# Recognition of an arginine loop in a PC4-like protein

An arginine projects from a short loop of the target, beside a serine and close to strands that carry aromatic and charged side chains. The target is a transcriptional coactivator p15 (PC4) C-terminal domain-containing protein from Eubacteriales, and the binder is an antibody Fv. All structures and binding effects described here are computed rather than measured.

Target sequence: MSSFWDSEELLGKLPKNSREEIHIKQVVKNGKEYLDIRTFWYDPADDTYKPSQKGVTIPFEVIAELKSIIQNIKE

Starting design: VH: EVQLQQSGPELVKPGASVKISCKASGYTFTRHIMNWVKQSPEKSLEWIGEMIPVEGEPTYNQNFKAKATLTVDQSSSTAYMQLKSLTSEDSAVYYCAREADVRTLRGVFLFDVWGTGTTVTVSS VL: DIQMTQSPASLSASVGATVTITCRTSENIDKQLAWYQQRQGKSPQLLVYAASKLVDGVPSRFSGSGSGTQYSLKINSLQSEDVARYYCQHYKDDPPTFGGGTQLEIK

Computed backbone of the complex, before any changes:
């Protein structure tokens, strides 16, 4: 199976519901870095999680701003 | 303790509609897909459909697509099923059932907790 | 839809006996089979998943087995509280379907 990303590093997984997770990855495509935040769905046919079309790909150049914004989350 | 408390029995006339509630407690409502199942003497158990409790888009068994409408109210942790154009064939016990988390029990459509059941009786 | 043929429809056995309920499927379900117990007037309860794995808290006298298109639930040392209706269910694909059920009684 070919990969869409030239390289990827899983940073973490968050539960979403009983069959879905959110995967957070640092990825590279055509020499550019991105943060990919995406819903992955459990596929029982091969016991793996597959990417869905529900997600965002954030350019690495704005990651510092993203980190600053996330610090304002109220729990 | 995880519980799915359903609304009480319904006695209704043919052609009417009924809306059954299923209130979840003891777990995070959005973490489990909610399902509905019909139990009748003639057809045993039949899966009606599923509802992702955040995204609001249900998936139906084709046999129930014209009969059932699934909704959720996230703020009250309650799932609903509306049955319309009722006939005697709709007389049954209806269950909500949550899908087990695949991270603990591997499988989709595996129902680890069932609601208390709602008896619907359609009479003339 | 995958057809689930459960047998027998009813059975009666003495306390202490061993009973076996079978479930045949119309196509290979790769052990994606569950068993539910429904006591009189109660909701179904999941007993077995993945054909052979017991849910936590289920007595070890219950065991599931099978592969492909043929599966079984076995109850050893039958007890009076095991009087119930038992259902198999596949969860291989959409829609999941159930067997017709087996009513177990104590004679």
């Amino acid at each position: 199976m070919s990969s869409f990303w030239d390289s990827e590093e899983l940073l973490g997984k968050l539960p979403k519901n009983s069959r879905e997770e959110i995967h957070i990855k640092q990825v590279v495509k055509n020499g550019k870095e991105y943060l990919d935040i995406r819903t992955f769905w459990y596929d029982p046919a091969d016991d793996t999680y597959k990417p869905s079309q529900k997600g965002v790909t954030i350019p690495f150049e704005v990651i510092a701003e993203l980190k600053s914004i996330i610090q304002n989350i109220k729990e | 303790e995880v519980q799915l408390q359903q609304s009480g029995p319904e006695l209704v006339k043919p052609g009417a509609s009924v809306k059954i509630s299923c209130k979840a407690s003891g777990y995070t409502f959005t973490r489990h897909i909610m399902n509905w199942v019909k139990q009748s003497p003639e057809k045993s158990l039949e899966w009606i459909g599923e509802m992702i409790p955040v995204e609001g888009e249900p998936t139906y068994n084709q046999n129930f697509k014209a009969k059932a409408t699934l909704t959720v109210d996230q703020s009250s942790s309650t799932a609903y099923m509306q049955l319309k154009s009722l006939t005697s064939e709709d007389s049954a016990v209806y269950y909500c059932a949550r899908e087990a988390d695949v991270r603990t029990l591997r499988g989709v459509f595996l129902f680890d907790v069932w609601g208390t059941g709602t008896t619907v009786t359609v009479s003339s | 839809d995958i057809q689930m043929t459960q047998s027998p429809a009813s059975l009666s056995a003495s306390v202490g006996a061993t009973v076996t309920i079978t479930c045949r499927t119309s196509e290979n379900i790769d052990k994606q089979l569950a068993w539910y117990q429904q006591r009189q007037g109660k909701s179904p309860q999941l007993l077995v998943y993945a054909a052979s794995k017991l849910v936590d808290g289920v007595p070890s006298r219950f065991s599931g087995s099978g592969s492909g298109t043929q599966y079984s639930l076995k109850i050893n040392s039958l007890q009076s509280e095991d009087v119930a209706r038992y259902y198999c269910q596949h969860y291989k694909d959409d829609p999941p379907t159930f067997g017709g059920g087996t009513q177990l009684e104590i004679k």

Numbering is sequential along each chain. In the starting model, target Arg19 forms salt bridges with heavy-chain Glu50 and Glu99, while target Ser18 hydrogen-bonds to the heavy-chain backbone. Each trial alters the running best, and its swaps are carried forward only if predicted binding improves.

## 1. Heavy-chain R103I

With heavy-chain R103I, the antibody is expected to be a much weaker binder than the starting design. This CDR-H3 arginine lies against target Pro15, forms a salt bridge with target Glu21 and hydrogen-bonds to the target backbone at Asn17 and Glu20. The variant cannot be placed reliably on the target, probably because isoleucine lacks the reach and polar tip that these contacts require.

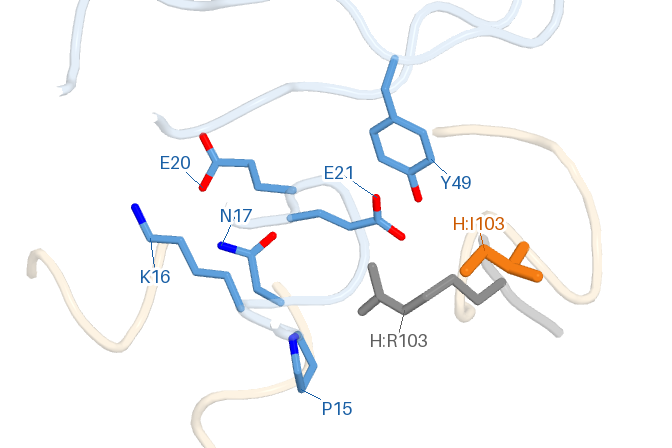
Heavy-chain R103I is shown with the old side chain in gray, the new one in orange, and target residues including Pro15, Asn17, Glu20 and Glu21 in blue. Here and below, any dashes link polar atoms that lie close in one sampled model; the text counts only contacts that most of the models share.

## 2. Heavy-chain I33T and light-chain Q32S

Pairing heavy-chain I33T with light-chain Q32S is expected to give a far weaker binder. Heavy-chain Ile33, in CDR-H1, rests against target Arg19 and hydrogen-bonds through its backbone to target Ser18, whereas light-chain Gln32 only grazes target Pro44. No dependable binding geometry emerges. Lost nonpolar support for the arginine is a plausible cause, but the swaps are not tested separately.

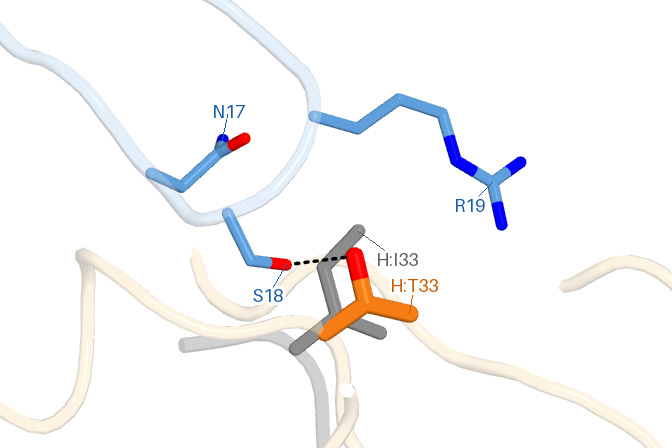
Heavy-chain I33T appears beside target Asn17, Ser18 and Arg19.

## 3. Heavy-chain H32N/I33S

Heavy-chain H32N/I33S is also expected to be a much weaker binder. Heavy-chain His32 only brushes target Ser18, while its neighbour Ile33 again gives way to a small polar residue. The modelled complex is too uncertain to show new contacts. Together with trial 2, this suggests that the isoleucine's hydrophobic bulk matters, without proving it.

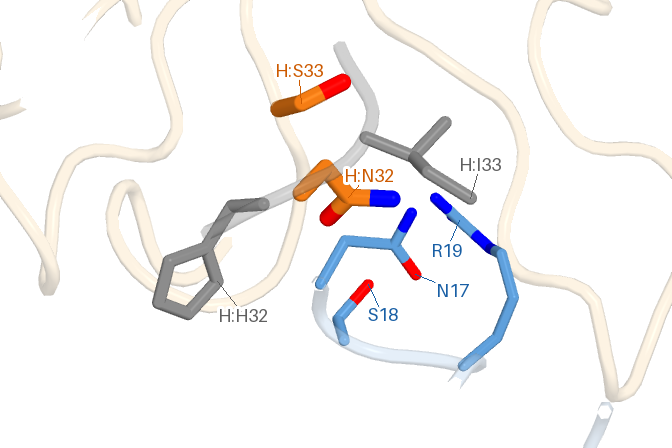
Heavy-chain H32N/I33S is drawn with target Asn17, Ser18 and Arg19.

## 4. Light-chain Y91R/P95I

Light-chain Y91R/P95I is expected to be a stronger binder and becomes the running best. Neither CDR-L3 position holds a persistent contact with the target before or after, and heavy-chain Val102 loses its packing against target Ser18 and Arg19. The contacts do not explain the gain.

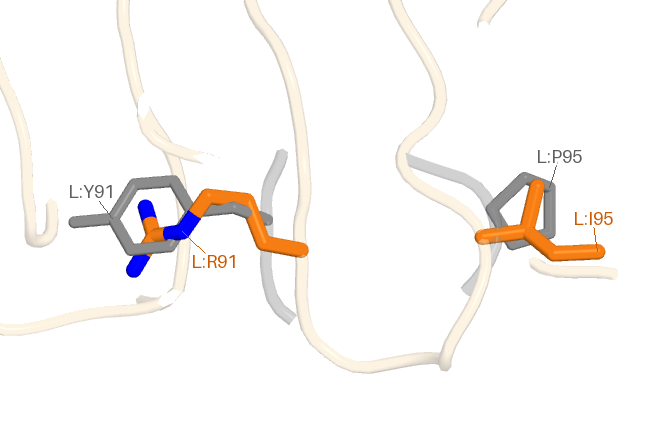
Light-chain Y91R/P95I is shown with no target residue near enough to draw.

## 5. Heavy-chain I52Y and light-chain P96F

Adding heavy-chain I52Y and light-chain P96F is expected to make a stronger binder, and both swaps join the running best. In CDR-H2, the isoleucine scarcely reaches target Asn17, but tyrosine packs against it and hydrogen-bonds to target Arg19. The new light-chain phenylalanine lightly touches that same arginine.

CDR-H3 contacts shift too. The heavy-chain Gly107 backbone gains a hydrogen bond to target Tyr42, and heavy-chain Phe109 settles against target Tyr42 and Pro44. These additions appear to outweigh the losses, which include the salt bridge from heavy-chain Glu55 to target Lys54. Neither swap can be credited alone.

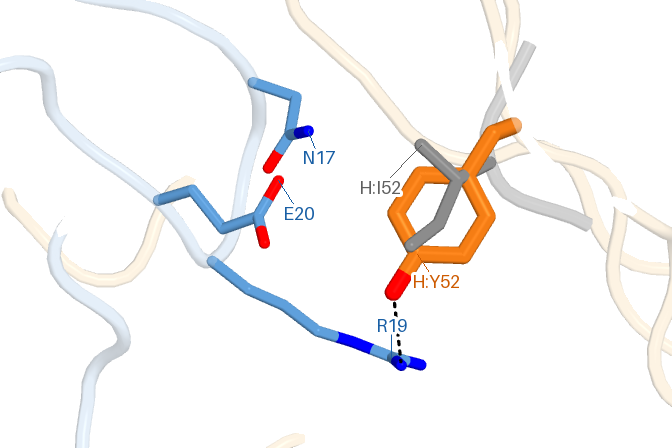
Heavy-chain I52Y is seen with target Asn17, Arg19 and Glu20.

## 6. Heavy-chain D101L/V102W

Heavy-chain D101L/V102W is expected to be a far weaker binder than the running best. In CDR-H3, Asp101 sits against target Ser18, while Val102 shares a backbone hydrogen bond with that serine and leans on target Tyr42. The variant has no convincing placement, perhaps because bulkier side chains prevent this close approach of the backbones.

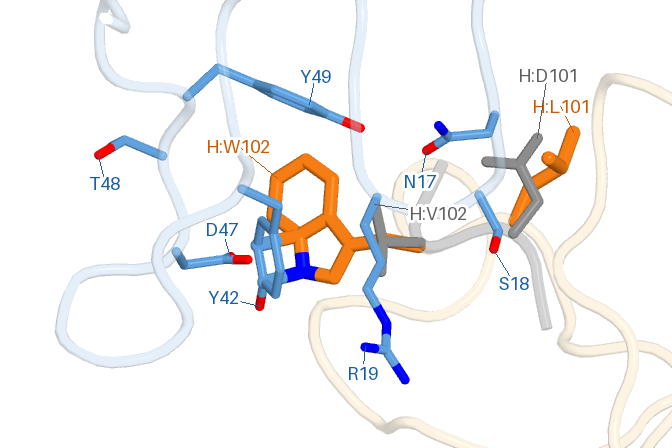
Heavy-chain D101L/V102W is shown among target residues including Ser18, Arg19, Tyr42 and Tyr49.

## 7. Heavy-chain G107I and light-chain Q32F

With heavy-chain G107I and light-chain Q32F, a much weaker binder is expected. Isoleucine packs against target Tyr42 but gives up the glycine's backbone hydrogen bond to it. On the light chain, phenylalanine contacts target Pro44 as glutamine does. Glycine may permit a backbone shape that a branched residue resists, although either swap could contribute.

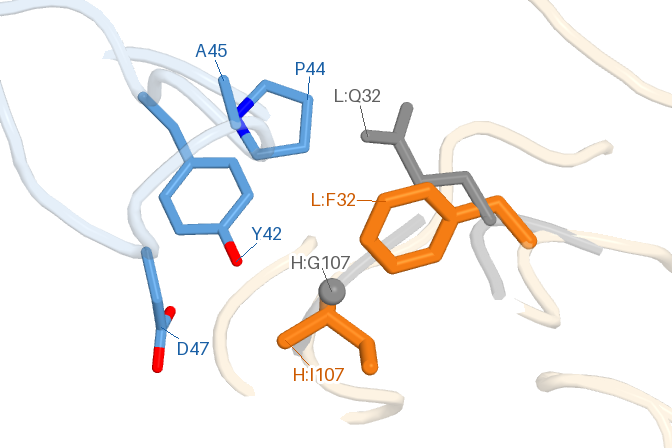
Heavy-chain G107I and light-chain Q32F appear with target Tyr42, Pro44, Ala45 and Asp47.

## 8. Light-chain V55A

Light-chain V55A is expected to be a comparable binder and is not kept. Neither valine nor alanine at this CDR-L2 position stays in touch with the target, which fits the lack of change.

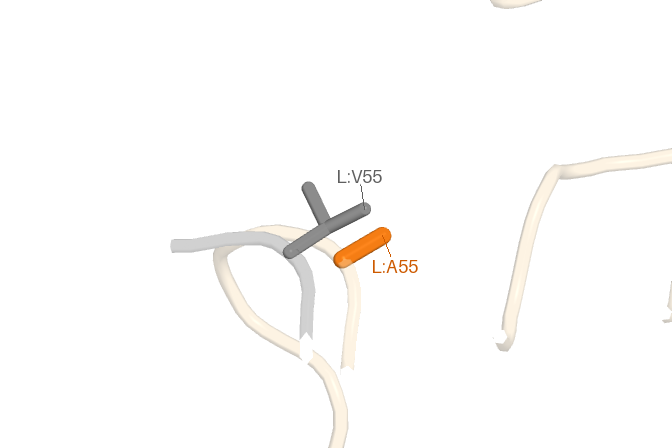
Light-chain V55A is drawn without target residues, none being close enough.

## 9. Heavy-chain E55Q

Heavy-chain E55Q leaves the expected binding strength about unchanged, so glutamate stays. A salt bridge from CDR-H2 to target Lys16 becomes a glancing contact. The ion pair may yield little more than it costs to draw the charges out of water.

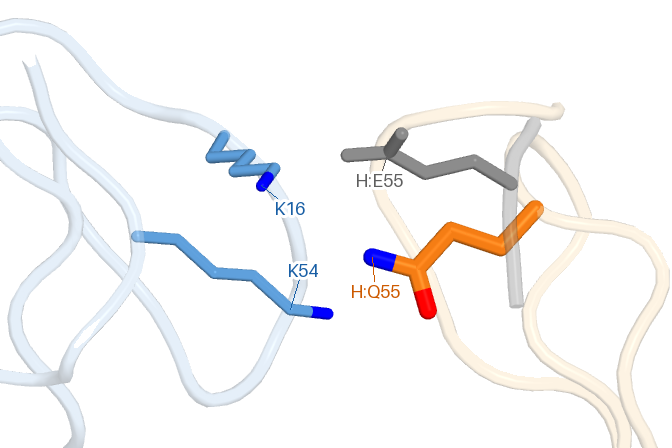
Heavy-chain E55Q is shown near target Lys16 and Lys54.

## 10. Light-chain D30K/R91Y

Light-chain D30K/R91Y is expected to be a far weaker binder. Light-chain Asp30 skims target Ala45 and light-chain Arg91 lies near the like charge of target Arg19, but neither replacement holds a contact. Across the interface, losses include the hydrogen bond from heavy-chain Gly107 to target Tyr42 and the packing of heavy-chain Arg103 on target Pro15, though some new packing appears. The effect may therefore be indirect, through a shift in how the antibody sits.

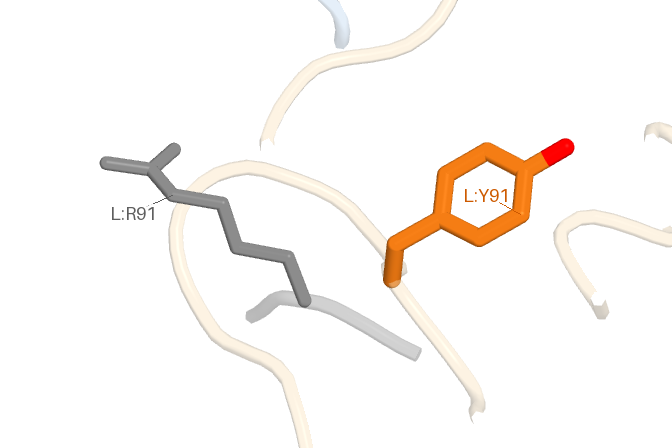
Light-chain R91Y is shown with the old binder laid onto the new pose and no target residue within drawing range.

## 11. Light-chain R91L

With light-chain R91L, the antibody is expected to be about as strong a binder, and arginine is retained. Leucine removes the like charge near target Arg19 and just reaches that residue, while heavy-chain Asp101 loses its packing against target Ser18. A positive charge at light-chain position 91 thus seems unnecessary.

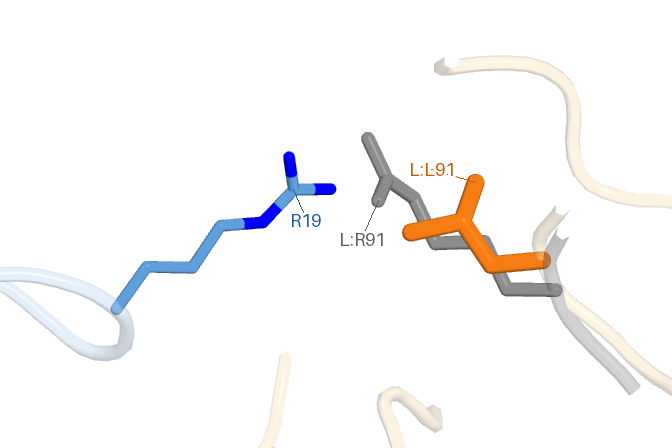
Light-chain R91L appears beside target Arg19.

## 12. Heavy-chain R103F

Heavy-chain R103F is expected to be a weaker binder. The arginine's packing against target Pro15 and Glu21 disappears, along with its salt bridge to the latter, and phenylalanine manages only a faint contact with target Tyr49. Since both isoleucine and phenylalanine fall short here, this site probably prefers a long, positively charged side chain.

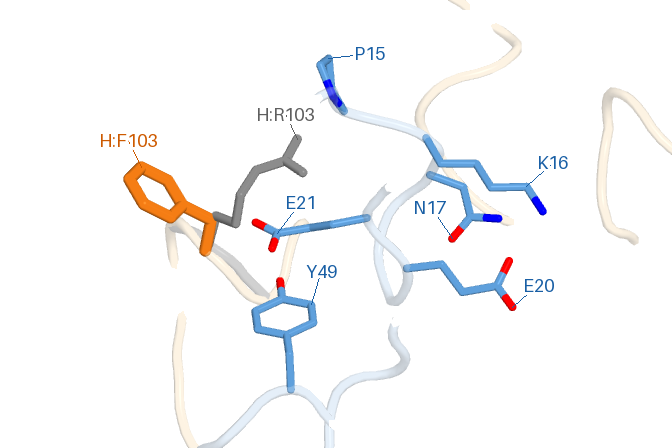
Heavy-chain R103F is drawn with target residues including Pro15, Glu21 and Tyr49.

## 13. Heavy-chain V54L

Heavy-chain V54L is expected to be a stronger binder and becomes the running best. Valine at this CDR-H2 position makes no lasting contact, whereas the longer leucine just reaches target Lys16. Meanwhile, heavy-chain Tyr52 loses its packing against target Asn17, and heavy-chain Glu55 comes near the like charge of target Glu20. Leucine may shelter part of the lysine's hydrocarbon stem, but so light a contact hardly explains the gain.

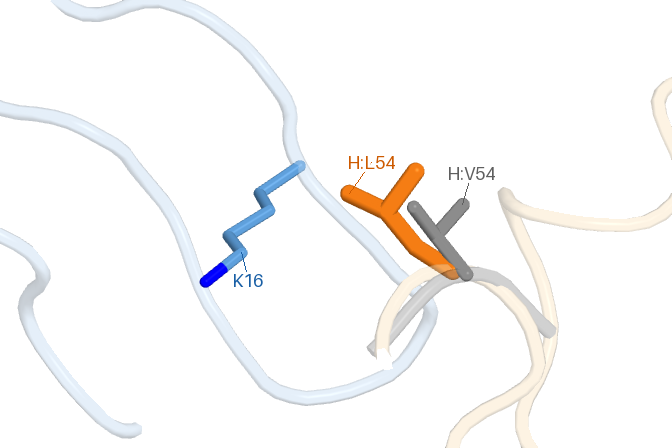
Heavy-chain V54L is shown next to target Lys16.

## 14. Heavy-chain Y52E and light-chain R91H

Combining heavy-chain Y52E with light-chain R91H is expected to give a weaker binder. Glutamate trades the tyrosine's hydrogen bond to target Arg19 for one to target Asn17 and brings negative charge near target Glu20. The histidine does not engage the target. Heavy-chain Gly107 and Phe109 lose their hold on target Tyr42, although other contacts form. Charge repulsion and the loosened aromatic patch may both contribute.

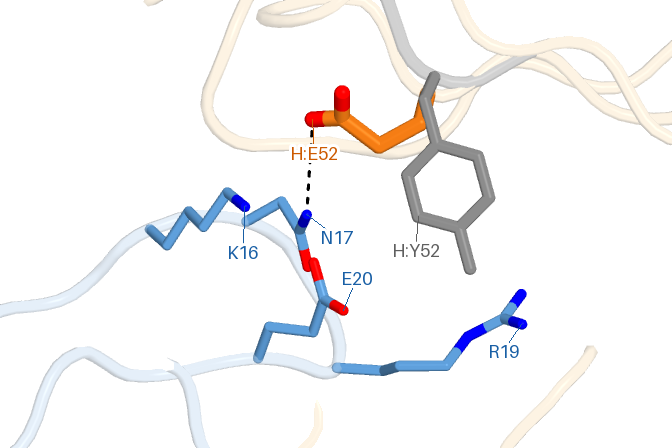
Heavy-chain Y52E is seen with target Lys16, Asn17, Arg19 and Glu20.

## 15. Heavy-chain E50R

From heavy-chain E50R, a far weaker binder is expected. The salt bridge from CDR-H2 to target Arg19 turns into a meeting of positive charges. Hydrogen bonds from heavy-chain Tyr52 to target Arg19 and from heavy-chain Glu99 to target Ser18 also vanish. Light-chain Asp94 now pairs with the target arginine, apparently without making up the loss.

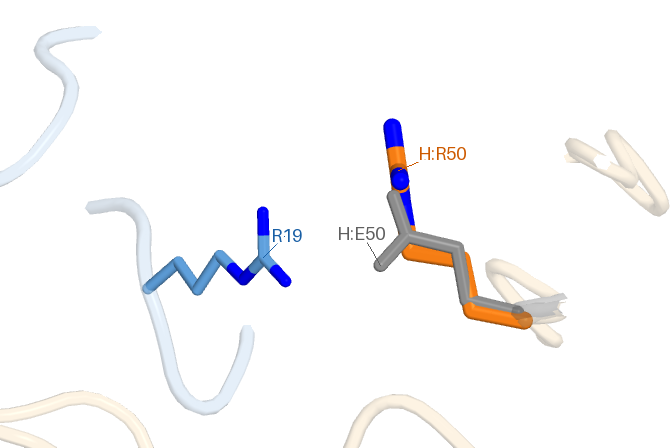
Heavy-chain E50R is drawn beside target Arg19.

## 16. Heavy-chain H32L/R106M

Heavy-chain H32L/R106M is expected to be a much weaker binder. In CDR-H3, Arg106 forms a salt bridge with target Asp47 that neutral methionine cannot replace. In CDR-H1, leucine packs against target Ser18, but the bonding around that serine rearranges, and its backbone hydrogen bond to heavy-chain Arg31 breaks. Either disturbance could account for the decline.

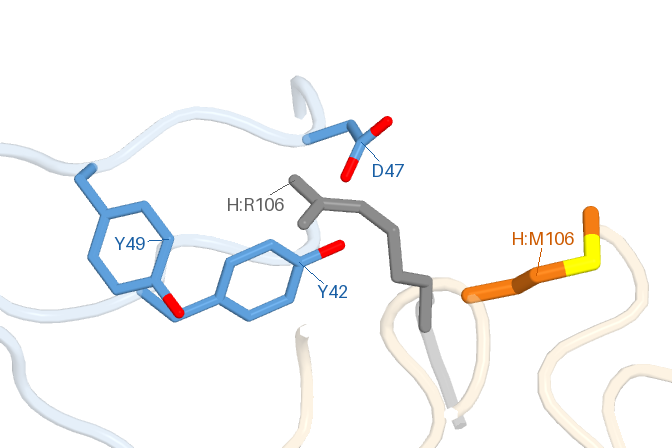
Heavy-chain R106M appears with target Tyr42, Asp47 and Tyr49.

## 17. Heavy-chain E99D

Heavy-chain E99D is expected to be a similar binder and is not carried forward. The shorter CDR-H3 acid keeps the salt bridge to target Arg19 while losing its hydrogen bond and packing with target Ser18. Charge appears to matter more here than length.

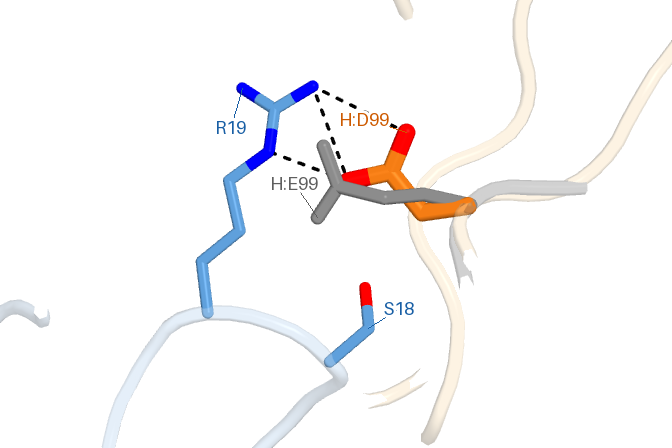
Heavy-chain E99D is shown with target Ser18 and Arg19.

## What the target wants

The overall best design carries heavy-chain I52Y/V54L and light-chain Y91R/P95I/P96F, and it is expected to be a far stronger binder than the start.

Final design: VH: EVQLQQSGPELVKPGASVKISCKASGYTFTRHIMNWVKQSPEKSLEWIGEMYPLEGEPTYNQNFKAKATLTVDQSSSTAYMQLKSLTSEDSAVYYCAREADVRTLRGVFLFDVWGTGTTVTVSS VL: DIQMTQSPASLSASVGATVTITCRTSENIDKQLAWYQQRQGKSPQLLVYAASKLVDGVPSRFSGSGSGTQYSLKINSLQSEDVARYYCQHRKDDIFTFGGGTQLEIK

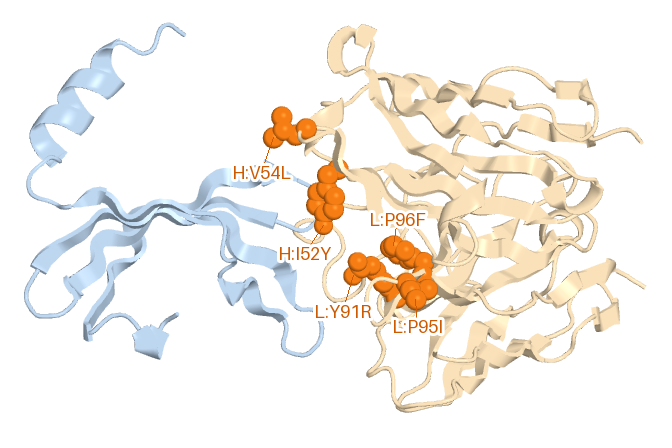
The whole final complex is shown with the target in pale blue, the binder in pale orange and the side chains that differ from the start as orange spheres.

The predictions favor surrounding target Arg19 with acids at heavy-chain positions 50 and 99, a nonpolar isoleucine at 33 and a hydrogen-bonding tyrosine at 52. The heavy-chain backbone at 31, 33 and 102 holds target Ser18. Heavy-chain Arg103 and Arg106 meet target Glu21 and Asp47, while heavy-chain Gly107 and Phe109 fit the patch formed by target Tyr42 and Pro44. Single swaps give the clearest support to heavy-chain Glu50, Leu54 and Arg103. The retained light-chain swaps are supported only in combination.

The predictions argue against a positive charge at heavy-chain position 50 and hydrophobic replacements at 103. Less certainly, because the swaps come in pairs, they disfavor small polar residues at heavy-chain 33, an acid at 52, added bulk at 101, 102 or 107, and loss of charge at 106. There is more latitude at heavy-chain 55 and light-chain 55, and either acid serves at heavy-chain 99.